Mutating a nanobody against HisA1

How does a nanobody hold on to a surface made largely of loops and rich in acidic side chains? Polar groups there are well served by water, so a binder that covers them must offer hydrogen bonds in return while fitting around the nonpolar residues between them. The target posing this problem is HisA1 from Ruegeria sp., an isomerase of histidine biosynthesis.

Target sequence: MMIYPTMELLDGRCVTLDKGNLDAPMIWHVDPVETAKGFAEAGAEWMHLTDFNALQGDSSNQDLVEELIRTAGLPIQLGGGIRSREQAEFWIEKGVGRVVIGTMAAYDPAAVAELAKYYPDQVVLAVDVWQGQVMTEGWRKSGAWTPEAFVKAFGNAPFAGILVTDIDSDMSDLDAQLGLISGLAEQAHSPVIASGVVRSKDDISRLKYLPNISGALVGRALFNKTITLEEAMETAQPNPEPVAEFL

Starting nanobody: EVQLVESGGGLVQPGGSLTLSCAASGFTVSSNYLAWYRQAPGKKRELVAGITQSGHSLNRDSVRGRFTISRDNAKNSVYLQMNSLRAEDTAVYYCVTWIQESWKRFDYWGQGTLVTVSS

Co-folded model of the target and the binder:
Amino acid sequence: MMIYPTMELLDGRCVTLDKGNLDAPMIWHVDPVETAKGFAEAGAEWMHLTDFNALQGDSSNQDLVEELIRTAGLPIQLGGGIRSREQAEFWIEKGVGRVVIGTMAAYDPAAVAELAKYYPDQVVLAVDVWQGQVMTEGWRKSGAWTPEAFVKAFGNAPFAGILVTDIDSDMSDLDAQLGLISGLAEQAHSPVIASGVVRSKDDISRLKYLPNISGALVGRALFNKTITLEEAMETAQPNPEPVAEFL
Amino acid sequence: EVQLVESGGGLVQPGGSLTLSCAASGFTVSSNYLAWYRQAPGKKRELVAGITQSGHSLNRDSVRGRFTISRDNAKNSVYLQMNSLRAEDTAVYYCVTWIQESWKRFDYWGQGTLVTVSS
């Protein structure tokens, strides 16, 4: 199972948001560029990057994100504010490894399915879930979709991954979170990446036993030093013996 | 003791220029994130420009190309060069940093400097 060290930017700072609350971010006092280089030096194969300014239609982080793409030393999957084919193509041309698309996919599934076909292995579908509904517009608007209907609407479109986020993670019901993710993974035609569920290495151990879970994002737990990136990646490595989660 | 002191605010005509200064003490500007935020009457504080710990700058989209953040490590100061000013730029401008001390995280704000853009 792949670990994606995760960086979230607000006003050029590494942050963690509680349920998307932009008014009271947890600010991590680290440099974004040096932090991303640290992910590469630790041996991560990918990182995930969310631009919270771009999610609000504000391009304040753009130059910093371009610098991260050039200098981090690992491929980046980038989310936040990618609302058109032109915006997706902009970032692909800048050398981003993957674009992560949620709101656009909820409003125009056919356009995003076509984008995934045109850019194989470069488009990640974001499925942000709150209380059984797909959320859009930076988690501020309940969409018209259940998670199951949303994933099904794309058929076998060749996404590089399906990124499933359970926004209601502070309820501490890991079994319900894993049930949602496993249920979507069962019907998905692309690899599923879990988001918002890793608080400790125990969560990584549980995820790797689930069928069709290809990776997990690890953000807050890295920045608050509950787990090191090396420990996360070691814990995520396949067991040499068969396990119940094999597909 | 961490302190930030802004200066250089005032009344300016549309299309004019102004330079804001922020004198820092109790920490070094070269090792910390610093930013200029502004607050217009009845609005939330918003980022204007920032400079990361490693020296990368960023700007709010509405001021991109008009405002430039910079720092002078020898004077331990941060500046905001404001060009092509518009009425919409009228606000109180704050210098801010975020510092971690031991197990606590602190934000330090200056008192603010008023910029008024009016004909």

All structures and binding effects described here are predicted by computer, and none has been measured. Residues are numbered sequentially along each chain, without an antibody numbering scheme. Each candidate is made from, and compared with, the best design so far, called the incumbent.

What happens on changing glutamine 53 to tryptophan and serine 54 to asparagine? Both CDR2 residues lie against target Asp31, and the serine hydrogen-bonds to it through backbone and side chain.

Result: Predicted binding is far weaker, and the starting design stays. The model cannot place the nanobody reliably. Larger side chains may crowd the aspartate, but neither mutation can be blamed alone.

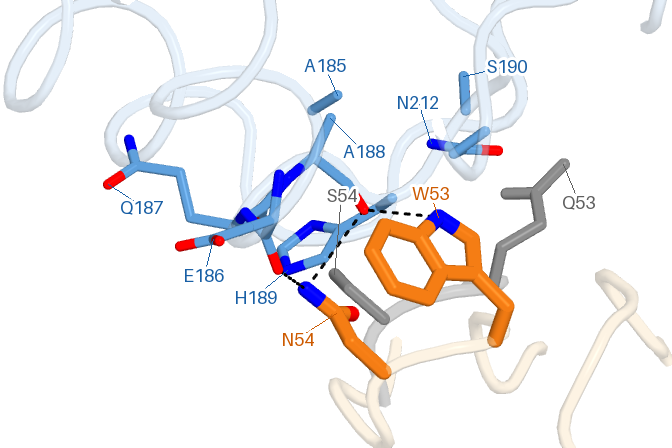
Glutamine 53 to tryptophan and serine 54 to asparagine, with the incumbent overlaid on the new pose near target Glu186, Gln187 and His189; old side chains are gray, new ones orange and target residues blue. Only one of the repeated predictions is pictured each time, with dashes for its possible hydrogen bonds; the text goes by what most predictions agree on, which may be fewer bonds.

What about glutamine 53 to isoleucine with asparagine 59 to glutamine? In CDR2, Gln53 rests on target Asp31, while the backbone of Asn59 bonds to target Ser60.

Result: The pair is computed to be unfavorable and is dropped. The bond to Ser60 survives, but the isoleucine only grazes target Val30 and Asp31, and binder Thr52 loses its hydrogen bond to Asp31. Position 53 is thus the likelier cause, though it is not isolated.

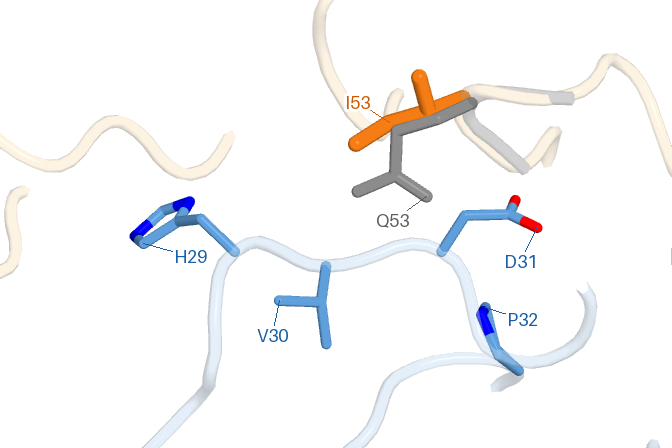
Glutamine 53 to isoleucine, beside target His29, Val30, Asp31 and Pro32.

Does isoleucine 99 to glutamine matter? This CDR3 residue just brushes target His29.

Result: The mutation is predicted to be tolerated without gain, so the incumbent stays. The glutamine makes no lasting contact. Target His29 loses binder Gln100 but gains binder Ser31 and Asn32, shifts that may cancel out.

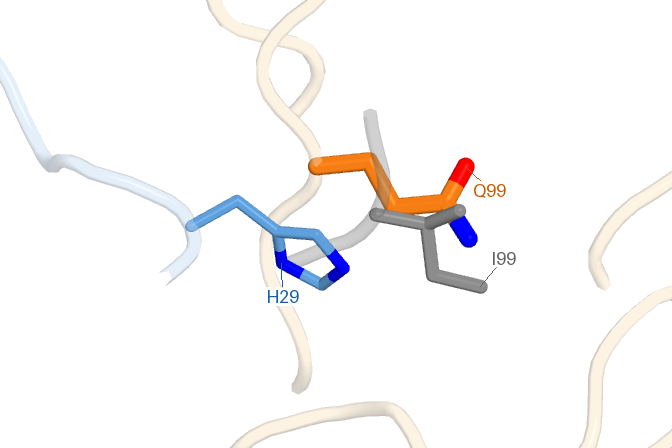
Isoleucine 99 to glutamine, with target His29.

How does serine 54 to glycine fare with isoleucine 99 to threonine? The serine bonds to target Asp31, and the isoleucine skims target His29.

Result: Predicted binding is stronger, and this candidate becomes the incumbent. The glycine keeps only the backbone bond to Asp31, and the threonine remains marginal. Glycine's flexibility might let CDR2 settle with less strain, but no new contact explains the gain, and the credit cannot be divided.

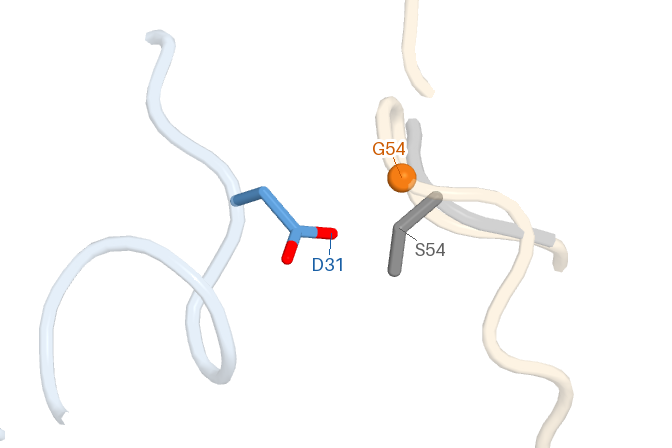
Serine 54 to glycine, with target Asp31.

What follows from serine 57 to asparagine? This CDR2 serine makes only glancing contact with target Asp63.

Result: The mutation is expected to enhance affinity slightly and is carried forward. The asparagine is just as peripheral, while binder Glu101 now meets target His29. Any benefit is probably indirect.

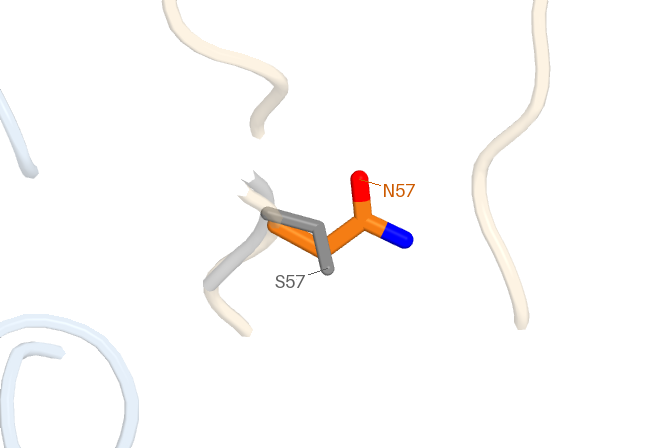
Serine 57 to asparagine, with no target residue near enough to draw.

What if threonine 52 to aspartate, histidine 56 to isoleucine and tryptophan 98 to phenylalanine come together? In CDR2, the threonine bonds to target Asp31 and touches Pro32 and Leu64, and the histidine lies against target Val33 and Glu67. The CDR3 tryptophan covers target Arg13, Ile27 and His29.

Result: The combination is predicted to be severely damaging and is discarded. No dependable binding arrangement emerges. Repulsion between the new aspartate and target Asp31 is plausible, although the other mutations may contribute.

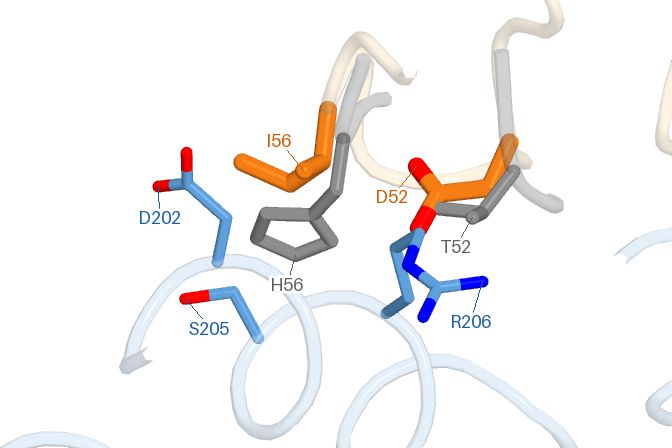
Histidine 56 to isoleucine and threonine 52 to aspartate, with the incumbent overlaid on the new pose near target Asp202, Ser205 and Arg206.

What does serine 102 to methionine do? This CDR3 serine forms a main-chain hydrogen bond with the backbone of target Ile27.

Result: It is expected to reduce affinity, and the serine stays. The methionine finds no stable partner, and binder Gln53 slips off target Asp31. The longer side chain may force the loop into a less suitable shape.

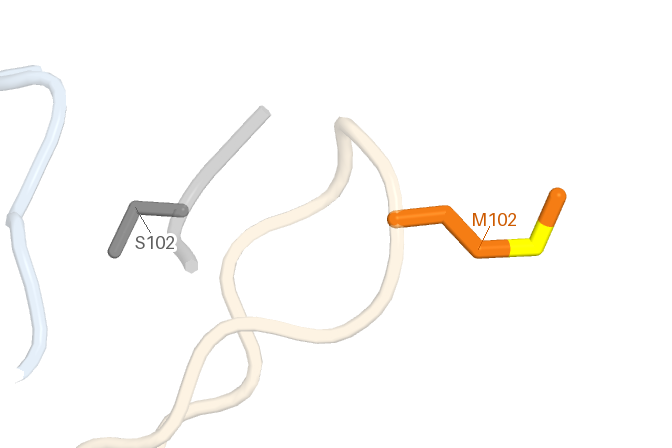
Serine 102 to methionine, with the incumbent overlaid on the new pose and no target residue near enough to draw.

How do leucine 58 to valine, tryptophan 98 to tyrosine and serine 102 to glycine act together? The CDR2 leucine touches target Asp11 and Gly12, the tryptophan meets target Arg13, Ile27 and His29, and the serine bonds to Ile27.

Result: Predicted binding is about the same, so none is kept. The valine contacts target Gly12 and Leu64, the tyrosine retains Arg13 and Ile27 while its backbone bonds to His29, and the glycine grazes target Met26. Effects may offset one another, but losing the Ile27 bond is bearable here, which suggests that bulk is part of methionine's problem at position 102.

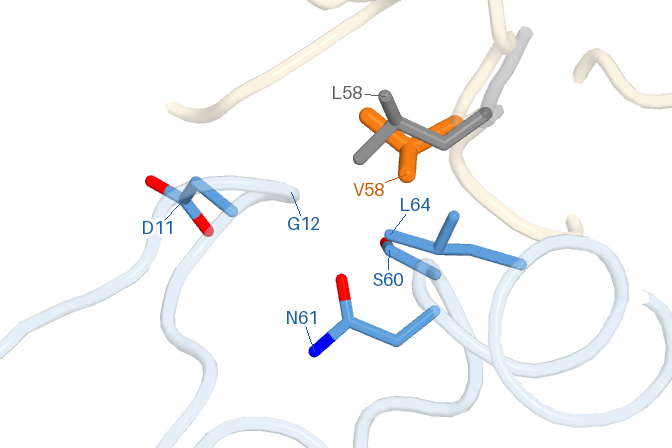
Leucine 58 to valine, among target Asp11, Gly12, Ser60, Asn61 and Leu64.

What is the effect of tryptophan 103 to glutamine? This CDR3 ring leans on target Met26 and Arg220.

Result: The change is computed to be neutral, and the incumbent stands. The glutamine has no persistent contact, but binder Gln100 and Arg105 gain hydrogen bonds to the target backbone at Ile27 and Pro25, respectively. The loop appears able to compensate.

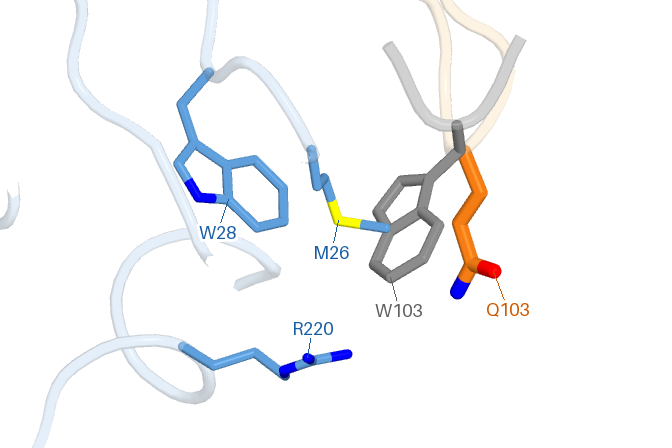
Tryptophan 103 to glutamine, with target Met26, Trp28 and Arg220.

What about tyrosine 33 to arginine? This CDR1 tyrosine hydrogen-bonds to the backbone of target Asp11 and lies along Gly12 and Arg13.

Result: The mutation is computed to be highly unfavorable and is rejected. The nanobody's placement becomes uncertain. Although the site is acidic overall, a positive charge here would sit beside target Arg13 and may be repelled.

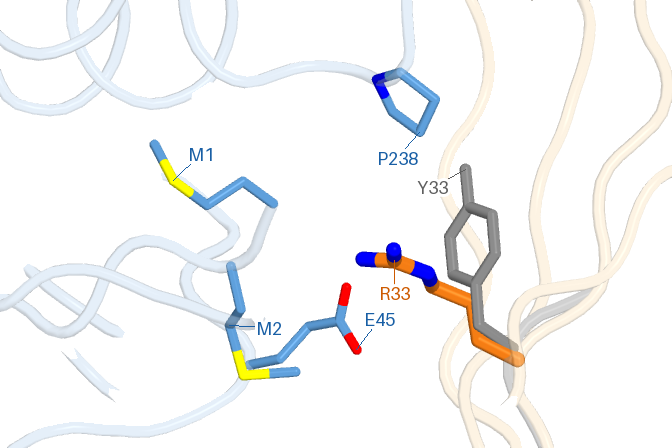
Tyrosine 33 to arginine, with the incumbent overlaid on the new pose near target Met1, Met2, Glu45 and Pro238.

Does arginine 105 to serine make a difference? In the incumbent, this CDR3 arginine has no consistent partner on the target.

Result: It is predicted to be slightly advantageous and joins the incumbent. The serine lightly touches target Ile27, while binder Glu101 and Trp103 lose contact with target His29 and Met26, respectively. These contacts do not account for the small gain.

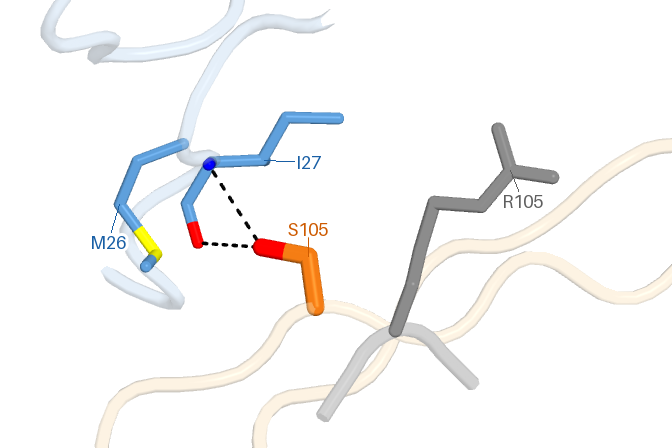
Arginine 105 to serine, beside target Met26 and Ile27.

How does glutamine 53 to threonine fare? The glutamine now bonds to the backbone of target Val30 and rests against Val30 and Asp31.

Result: Predicted binding is much weaker, so glutamine stays. The threonine bonds to both backbone and side chain of Asp31, yet binder Thr52 leaves target Pro32 and Leu64, and binder Asp61 approaches the like-charged target Asp58. A short, branched residue may satisfy local partners at the cost of shifting the wider interface.

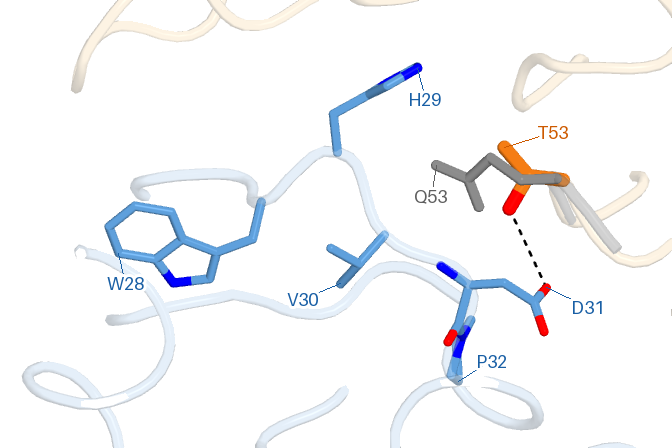
Glutamine 53 to threonine, with the target stretch from Trp28 to Pro32.

What comes of tyrosine 33 to lysine? The tyrosine bonds to the backbone of target Asp11 and lies against Arg13.

Result: This is expected to reduce affinity sharply and is not kept. The lysine reproduces both contacts, but binder Thr52 and Gln53 lose packing against the target. As with arginine, a cation probably makes a poorer neighbor for target Arg13 than an aromatic ring does.

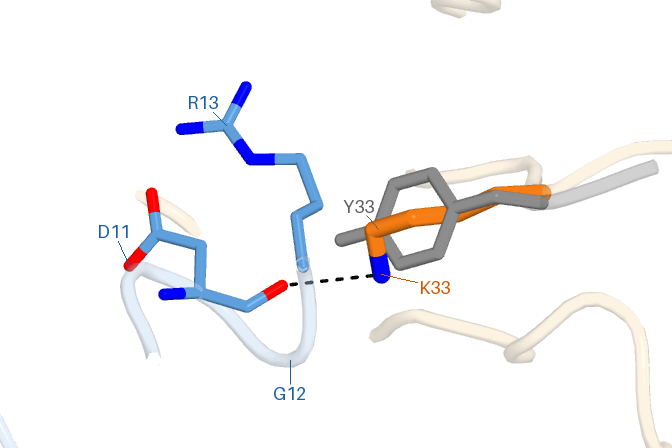
Tyrosine 33 to lysine, with target Asp11, Gly12 and Arg13.

What does tryptophan 98 to leucine do? In the incumbent, the ring sits against target Arg13 and Ile27.

Result: The mutation is computed to be favorable and is adopted. The leucine keeps only Ile27. Elsewhere, binder Lys44 forms a salt bridge with target Asp23, and binder His56 and Leu58 take over from Thr52 against target Leu64. A smaller hydrophobic residue may let the whole nanobody seat better.

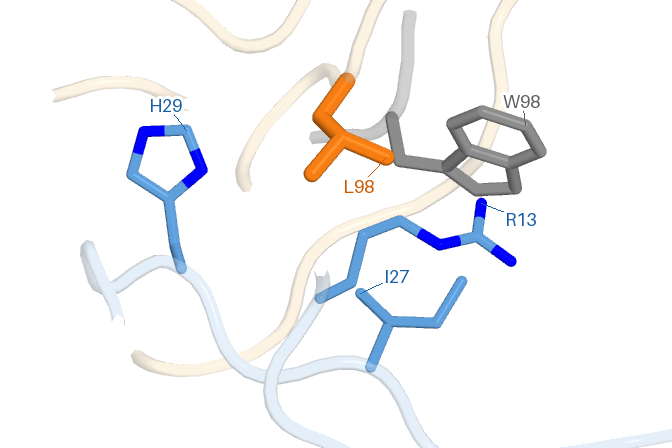
Tryptophan 98 to leucine, with target Arg13, Ile27 and His29.

The best design overall carries serine 54 to glycine, serine 57 to asparagine, tryptophan 98 to leucine, isoleucine 99 to threonine and arginine 105 to serine. Its predicted binding is far stronger than the starting design's, and its interface is modelled with confidence.

Final sequence: EVQLVESGGGLVQPGGSLTLSCAASGFTVSSNYLAWYRQAPGKKRELVAGITQGGHNLNRDSVRGRFTISRDNAKNSVYLQMNSLRAEDTAVYYCVTLTQESWKSFDYWGQGTLVTVSS

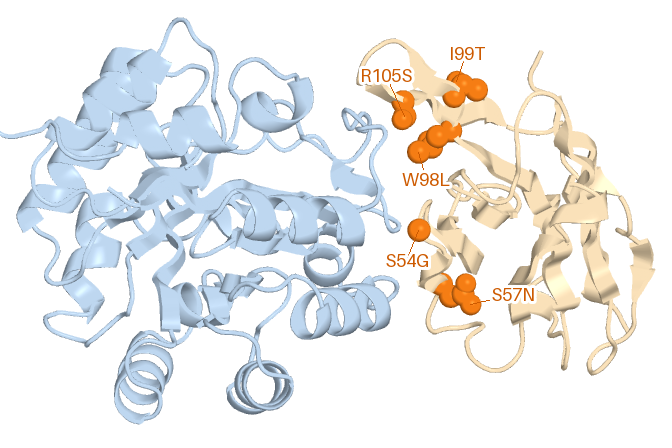
The final complex, with the target pale blue, the binder pale orange and side chains that differ from the start as orange spheres.

What, then, does this target want? Around target Asp11 and Arg13, the predictions favor an uncharged aromatic hydrogen-bond donor, binder Tyr33. Around target Asp31, they favor neutral Thr52, long polar Gln53 and a small residue at binder position 54. Binder His56 and Leu58 cover target Leu64.

In CDR3, the predictions favor a compact hydrophobic residue at 98 and serine at 105, both against target Ile27, while positions 99 and 103 are more forgiving. The final model also has backbone bonds from binder Trp103 and Ser105 to target His29 and Ile27, and salt bridges from binder Lys44, Arg64 and Asp107 to target Asp23, Asp63 and Arg13, respectively, though no candidate mutates those charged residues.

The predictions argue against positive charge at binder position 33, branched replacements at 53 and methionine at 102, and, less certainly, against an acid at 52 or extra bulk at 53 and 54.